# Antibody Fv designs against a bacterial winged helix response regulator

The target was a bacterial two-component transcriptional regulator of the winged helix family: MVDAGDLVIDLGAATVTRAGERVHLTPREWGVLQMLVAHRGRLVTQRQLLQTVWGPAYTEETQYLRVYMGQLRRKLETDPAHPRHLITEAGRGYRFEVPAAGERPSEDR

The starting Fv, with residues numbered sequentially along each chain: VH: EVQLVESGGGLVQPGGSLRLSCAASGYTFGEYDVHWVRQAPGKGLEWIGGIELVIGAEIFSPKFKGRFTISADTSKNTAYLQMNSLRAEDTAVYYCARYSVFRQFDYWGQGTLVTVSS VL: DIQMTQSPSSLSASVGDRVTITCRASSSSVGNYVHWYQQKPGKAPKLLIYSVSNLQSGVPSRFSGSRSGTDFTLTISSLQPEDFATYYCQQGYSGATFGQGTKVEIK

Predicted structure:
């Protein structure tokens, strides 16, 4: 269970809520999110994401990541154009950002 | 109620081509990858690859990347495995299976037999 | 690439026996992305357990799964006649890799 303020992610149950409401993710969308949340606060490279989410034969297909990150941001971010959680590390990969410890999703902020 | 039904198997000569179909029902087809797994007679299971349906991107194991093509027609809730340049070692039962959130295959078709023989 | 090494390759047991099948992953990176399938002769594989220890809907509670490091275990607590089958593990961390299978014969 990862409490990221407005997002609560249960890695064991494969669920995510936004502001207390369940958000539907496809298995492939979940695969991307899970990788980032499991390594939260740390860079996950484009190659790592491709090789784990798409498989060991995939290292260069960065356009797949851009599409899926766009979909995840639209579902999970308050403003997808200015993400607070799903951060691009330009030219390198992506990172899931967790707000300060103890934050909860129940507050209007 | 989730069902996957393979078809298109049969006898083909070495070097030949064959297209398998996987007709899906009982769930929202575009939300789940469809994957192909084969099993040679008396042998274990071997993952071939799949297709994810947001982009329509193929996802192959290293052994099969470049050998086969996977596609889907969402209007027919059907995925396809196109096999070319077939060899005797491609003789197997071919299953399609649905990929789920923990990266398991939760539903499988009954399989279709492909025999590659002179 | 991640290999899954399954043991034993076959076993025979009596109804009521406790049966244990082991699968070893070549990398700890697999985490909890390890699943178990049952396949009866002439039939498609059937998912039994996903993510180490979660029973698939409709699977009897005599089946259980566990993990110790890179060793994953399927246990049948009291073998029944309908459990005659071949069992496969599968990693899903990167692509998919199946173990070679364990055939369980009922005496």
């Amino acid at each position: 269970m990862v409490d990221a303020g407005d997002l609560v992610i249960d890695l064991g149950a494969a669920t995510v809520t936004r502001a207390g409401e369940r958000v539907h993710l496809t298995p492939r969308e979940w695969g991307v999110l899970q990788m980032l949340v499991a390594h939260r606060g740390r860079l996950v490279t484009q190659r790592q994401l491709l090789q784990t989410v798409w498989g060991p034969a995939y290292t260069e297909e960065t356009q797949y990541l851009r599409v899926y990150m766009g979909q995840l941001r639209r579902k999970l971010e308050t403003d997808p154009a200015h993400p607070r959680h799903l951060i691009t590390e330009a030219g390198r990969g992506y990172r899931f950002e967790v707000p300060a410890a103890g934050e909860r999703p129940s507050e209007d902020r | 109620e989730v069902q996957l039904v393979e078809s298109g198997g049969g006898l083909v000569q070495p070097g030949g081509s064959l297209r398998l179909s996987c007709a899906a029902s009982g769930y929202t087809f575009g939300e789940y990858d469809v994957h192909w797994v084969r099993q040679a007679p008396g042998k274990g299971l071997e993952w071939i690859g799949g297709i994810e349906l947001v982009i329509g991107a193929e996802i192959f194991s290293p052994k099969f990347k470049g050998r086969f093509t996977i596609s889907a027609d969402t209007s027919k809730n059907t995925a396809y495995l196109q096999m070319n340049s077939l060899r005797a070692e491609d003789t197997a039962v071919y299953y399609c299976a649905r990929y789920s959130v923990f990266r398991q295959f939760d539903y499988w078709g009954q399989g279709t037999l492909v025999t590659v023989s002179s | 690439d991640i290999q899954m090494t399954q043991s034993p390759s076959s076993l025979s047991a009596s109804v009521g026996d406790r049966v244990t099948i082991t699968c070893r992953a070549s990398s700890s990176s697999v985490g909890n992305y390890v699943h178990w399938y049952q396949q009866k002769p002439g039939k498609a594989p059937k998912l039994l357990i996903y993510s180490v220890s979660n029973l698939q809907s409709g699977v009897p509670s005599r089946f259980s799964g566990s993990r110790s490091g890179t060793d994953f275990t399927l246990t049948i607590s009291s073998l029944q006649p309908e459990d005659f089958a071949t069992y496969y593990c599968q990693q899903g961390y990167s692509g998919a890799t199946f173990g070679q299978g364990t055939k369980v014969e009922i005496k």

All structures and binding outcomes here came from prediction, and none was measured.

## CDR-H2 and target residues 54 to 68

The first design carried VH I55T, replacing an isoleucine that lay against target Tyr64, Val67 and Tyr68. The substitution was predicted to be severely damaging. The complex could no longer be modelled with confidence, which suggests that threonine was too small and polar for this hydrophobic face of the helix.

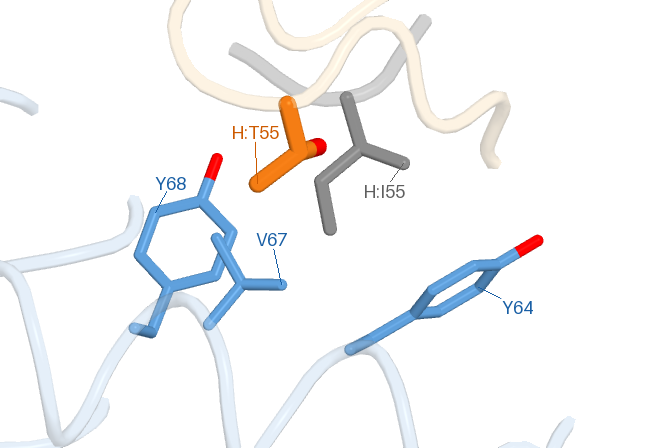
VH I55T beside target Tyr64, Val67 and Tyr68, with the old side chain gray, the new one orange and target residues blue. Each close-up shows one of several predicted models, with close polar atoms joined by dashes; the text follows the consensus of the predictions, so the two can differ.

VH I59S changed a nearby isoleucine, which rested on target Trp54. Predicted affinity fell. Serine made no consistent contact, and VH Ile55 lost its hold on target Val67. A short polar side chain probably could not cover the tryptophan ring or support the packing around it.

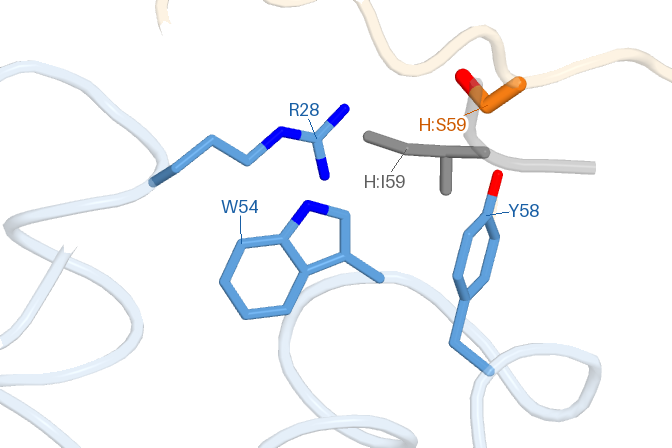
VH I59S with target Arg28, Trp54 and Tyr58.

VH E58Y altered a residue that formed a backbone hydrogen bond with target Tyr58. This design came out behind in the prediction. The new tyrosine only grazed that residue, and the VH framework lost contacts at Phe60, Pro62 and Lys65. The substitution may have disturbed how this edge of VH met the target loop.

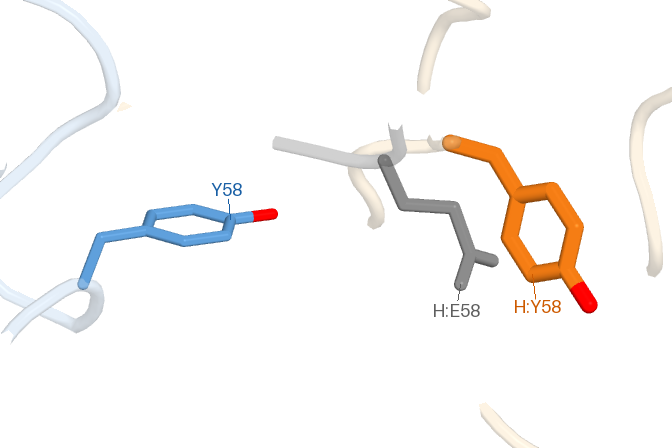
VH E58Y next to target Tyr58.

## VL and target residues 34 to 56

In CDR-L1, VL Y33Q replaced a tyrosine that was hydrogen-bonded to target Gln34. The modelled interaction got much weaker. Glutamine found no stable partner, and several VH contacts shifted. Although an amide can form hydrogen bonds, it probably lacked the reach and rigidity of the tyrosine.

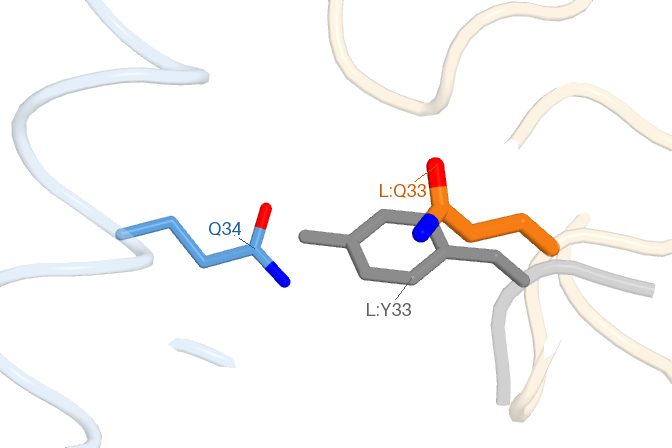
VL Y33Q and target Gln34.

VL S94Y, in CDR-L3, removed a serine that bonded to the backbone of target Gln51. It was predicted to be damaging. Tyrosine lay against target Gln51 and Pro56, but the hydrogen bond was gone, as was the one between VH Glu31 and target His24. The added bulk may have nudged the Fv out of position.

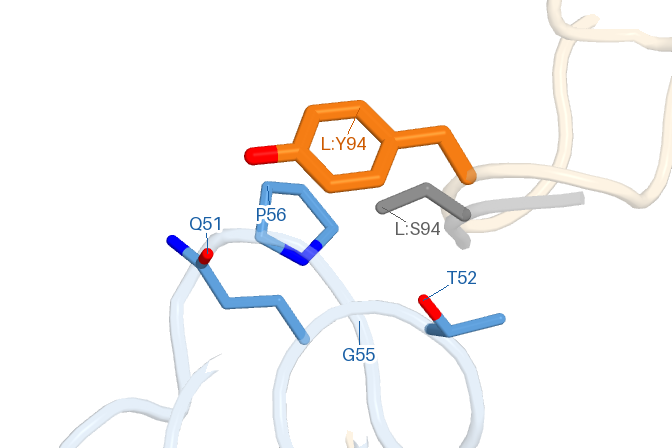
VL S94Y among target Gln51, Thr52, Gly55 and Pro56.

The neighbouring substitution, VL Y93S, took away a ring that sat against target Thr52. Predicted affinity dropped. Serine hardly reached the threonine, and CDR-H1 lost contacts with target His24, Thr26 and Pro27 despite gains elsewhere in VH. The ring had probably helped to brace the Fv.

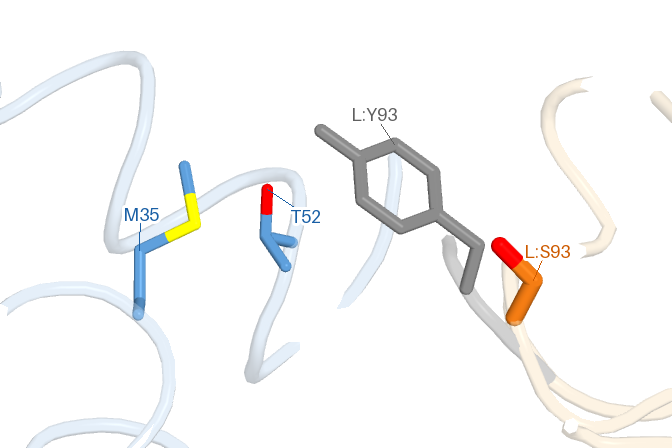
VL Y93S with target Met35 and Thr52.

## CDR-H3 and target residues 12 to 14

VH F102A cut back a phenylalanine that covered target Gly12, Ala13 and Ala14. The design fell far behind in the prediction, and no reliable binding orientation emerged. These small target residues offer a fairly flat surface, which probably suited a broad ring much better than a methyl group.

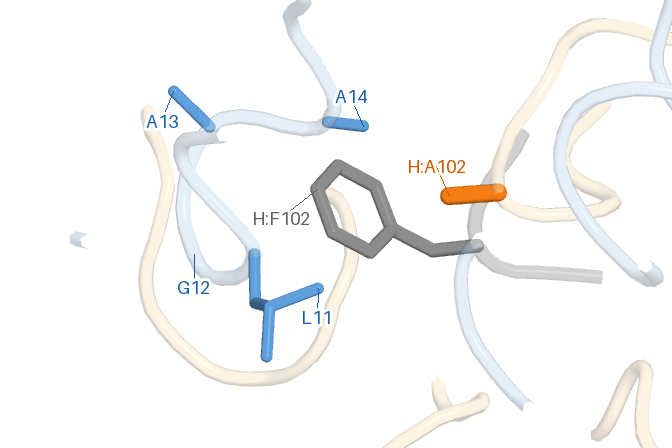
VH F102A beside target Leu11, Gly12, Ala13 and Ala14.

VH F102R put a long, charged side chain in place of the same ring over target residues 12 to 14. The modelled interaction got weaker. Arginine made no lasting contact with the target, so size alone seemed insufficient on a patch with no charge to pair with.

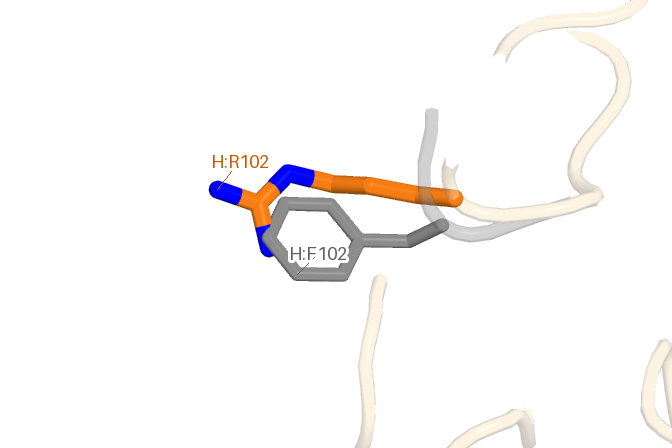
VH F102R, with the old binder laid onto the new pose and no target residue near enough to draw.

## The VL loops at target Gln34, Gly55 and Pro56

VL Y33S was another substitution of the tyrosine bonded to target Gln34. It came out behind the incumbent in the prediction, though less far than glutamine had. Serine also failed to engage the target, presumably because its hydroxyl sat too close to its own backbone. The contacts did not explain why glutamine fared worse.

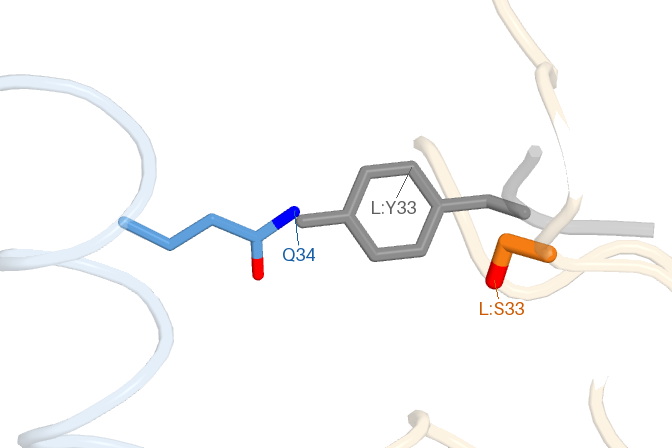
VL Y33S and target Gln34.

VL G95S added a side chain where glycine had only brushed target Gly55 and Pro56. It was predicted to be advantageous, and the design became the incumbent. Serine merely skimmed target Pro56, while VH Glu52 shifted its packing from target Tyr68 to Arg28 and some other contacts lapsed. The contacts gave no clear explanation, although serine may have stiffened CDR-L3.

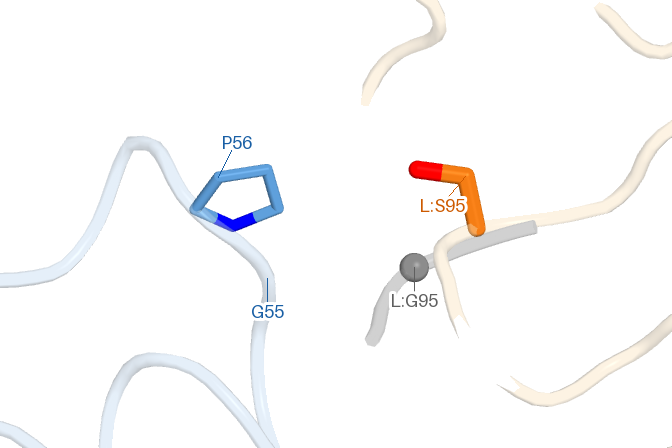
VL G95S near target Gly55 and Pro56.

## The VH loops across the interface

With VL Ser95 carried forward, VH R103W replaced an arginine that donated a hydrogen bond to the backbone of target Thr52. Predicted affinity fell sharply. Tryptophan settled against target Trp54 instead, while VH Val101 lost target Ala14 and VH Phe102 lost Gly12 and Ala13. The bulky ring probably pulled CDR-H3 off that patch.

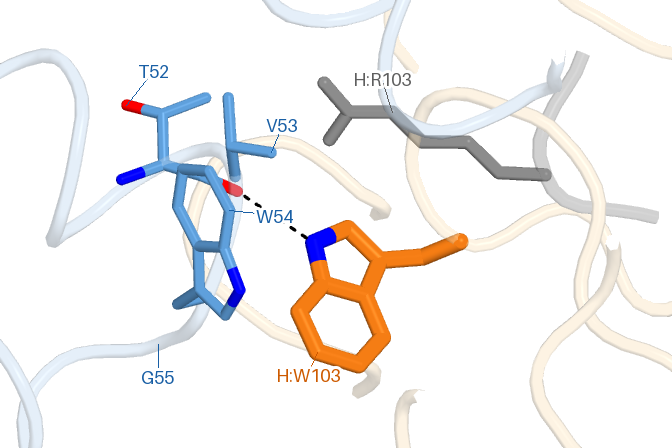
VH R103W with target Thr52, Val53, Trp54 and Gly55.

VH E58V returned to the glutamate that had a backbone hydrogen bond with target Tyr58. The substitution was predicted to be damaging. Valine kept the bond, so the contacts did not account for the result. Since tyrosine had also done worse here, glutamate's charge or flexibility may have mattered.

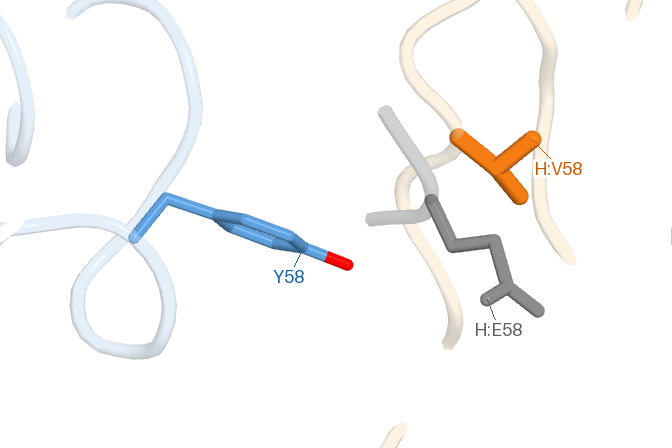
VH E58V next to target Tyr58.

In CDR-H1, VH Y32F removed the hydroxyl from a tyrosine that leaned on target Pro27. The modelled interaction became far weaker. The ring moved to target His24, VH Glu31 lost its hydrogen bond to that histidine, and VH Val101 lost target Pro27. The hydroxyl had no bond of its own to the target, but may have held the ring in place.

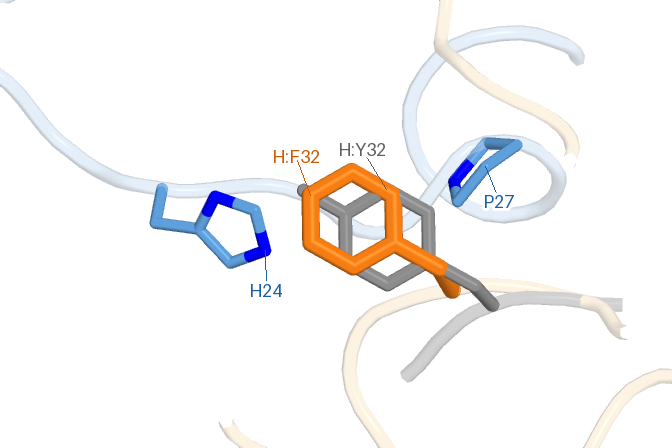
VH Y32F with target His24 and Pro27.

VH E52D shortened an acidic side chain that touched target Arg28 and was hydrogen-bonded to target Tyr68. Predicted affinity rose, and this design took over as the incumbent. Aspartate formed a salt bridge with Arg28 and hydrogen bonds with both Trp54 and Tyr68 of the target. VH Ile55 also gained packing against target Trp54 and Val67. The shorter side chain apparently centred the carboxylate among its partners and let the loop sit closer.

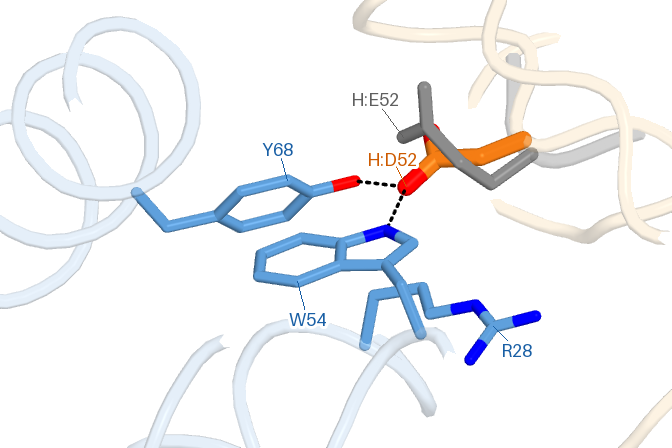
VH E52D among target Arg28, Trp54 and Tyr68.

## CDR-H3 and target residues 12 to 30

On the incumbent bearing VL Ser95 and VH Asp52, VH F102T replaced the ring over target Gly12, Ala13 and Ala14. It was predicted to be highly damaging. Threonine held no consistent contact, and VH Val101 and Tyr99 lost target Ala14 and Arg28, respectively. The ring seemed to anchor its neighbours as well.

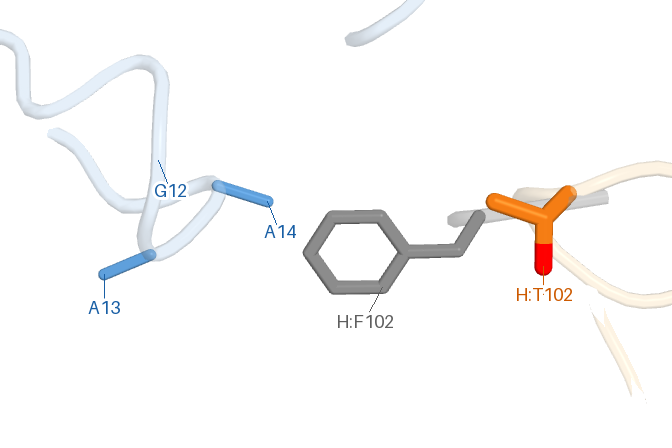
VH F102T beside target Gly12, Ala13 and Ala14.

VH V101Y enlarged a valine that touched target Ala14, Pro27 and Trp30. The design came out ahead in the prediction and became the incumbent. Tyrosine kept those contacts, extended to target Leu25 and Thr26, and formed a hydrogen bond with the Leu25 backbone, although VH Tyr99 lost target Pro27. It probably filled space that valine had left open, with a polar partner available at the far end.

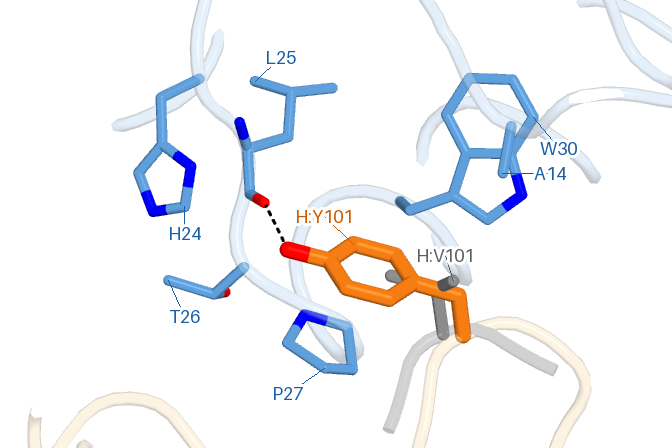
VH V101Y with target Ala14, His24, Leu25, Thr26, Pro27 and Trp30.

With VH Tyr101 retained, VH F102I exchanged the phenylalanine on target residues 12 to 14 for a branched hydrophobic residue. Predicted affinity fell steeply. No dependable model of the complex resulted. Taken with alanine, arginine and threonine, this suggested that the patch needed a flat ring and that hydrophobicity alone was not enough.

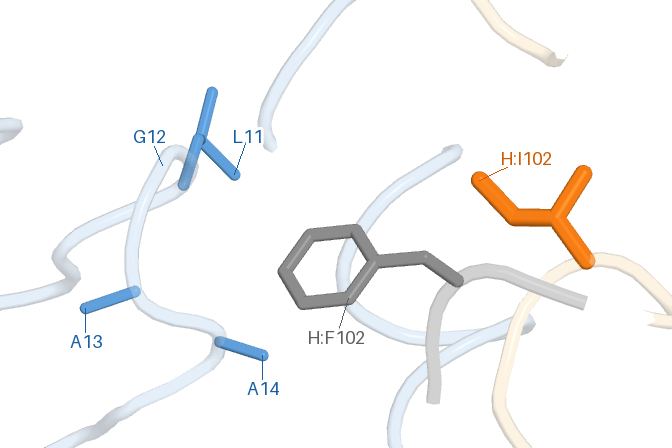
VH F102I, laid onto the earlier design's pose, beside target Leu11, Gly12, Ala13 and Ala14.

## The resulting Fv

The best design combined VL G95S with VH E52D+V101Y. It came out far ahead of the starting Fv in the prediction, and its interface was modelled with confidence.

Its sequence was: VH: EVQLVESGGGLVQPGGSLRLSCAASGYTFGEYDVHWVRQAPGKGLEWIGGIDLVIGAEIFSPKFKGRFTISADTSKNTAYLQMNSLRAEDTAVYYCARYSYFRQFDYWGQGTLVTVSS VL: DIQMTQSPSSLSASVGDRVTITCRASSSSVGNYVHWYQQKPGKAPKLLIYSVSNLQSGVPSRFSGSRSGTDFTLTISSLQPEDFATYYCQQGYSSATFGQGTKVEIK

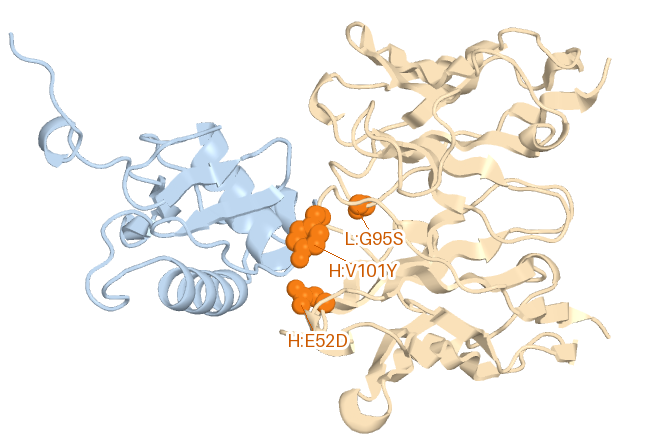
The whole final complex, with the target pale blue, the binder pale orange and the side chains that differ from the start as orange spheres.

## What the predictions favored

VH carried most of the modelled interface. In CDR-H3, the predictions favored phenylalanine at 102 over target Gly12 to Ala14, tyrosine at 101 reaching the target Leu25 backbone, and arginine at 103 bonding to the target Thr52 backbone. In CDR-H2, they favored a short acid at 52 between target Arg28, Trp54 and Tyr68, isoleucines at 55 and 59 against the aromatic surface, and glutamate at 58. In CDR-H1, tyrosine was preferred at 32, against target Pro27. VH Asp33 also formed a salt bridge with target Arg28, but was never varied.

In VL, the predictions favored tyrosine at 33 for its bond to target Gln34, tyrosine at 93, and serines at 94 and 95.

They argued against small polar replacements for the isoleucines, against giving up the rings at VH 102 or VL 33 and 93, and against dropping the hydroxyl of VH Tyr32. Aromatic bulk at VH 58, VH 103 or VL 94 was also disfavored. Enlarging a side chain to a ring helped at VH 101, where the new residue kept the old contacts and added a hydrogen bond.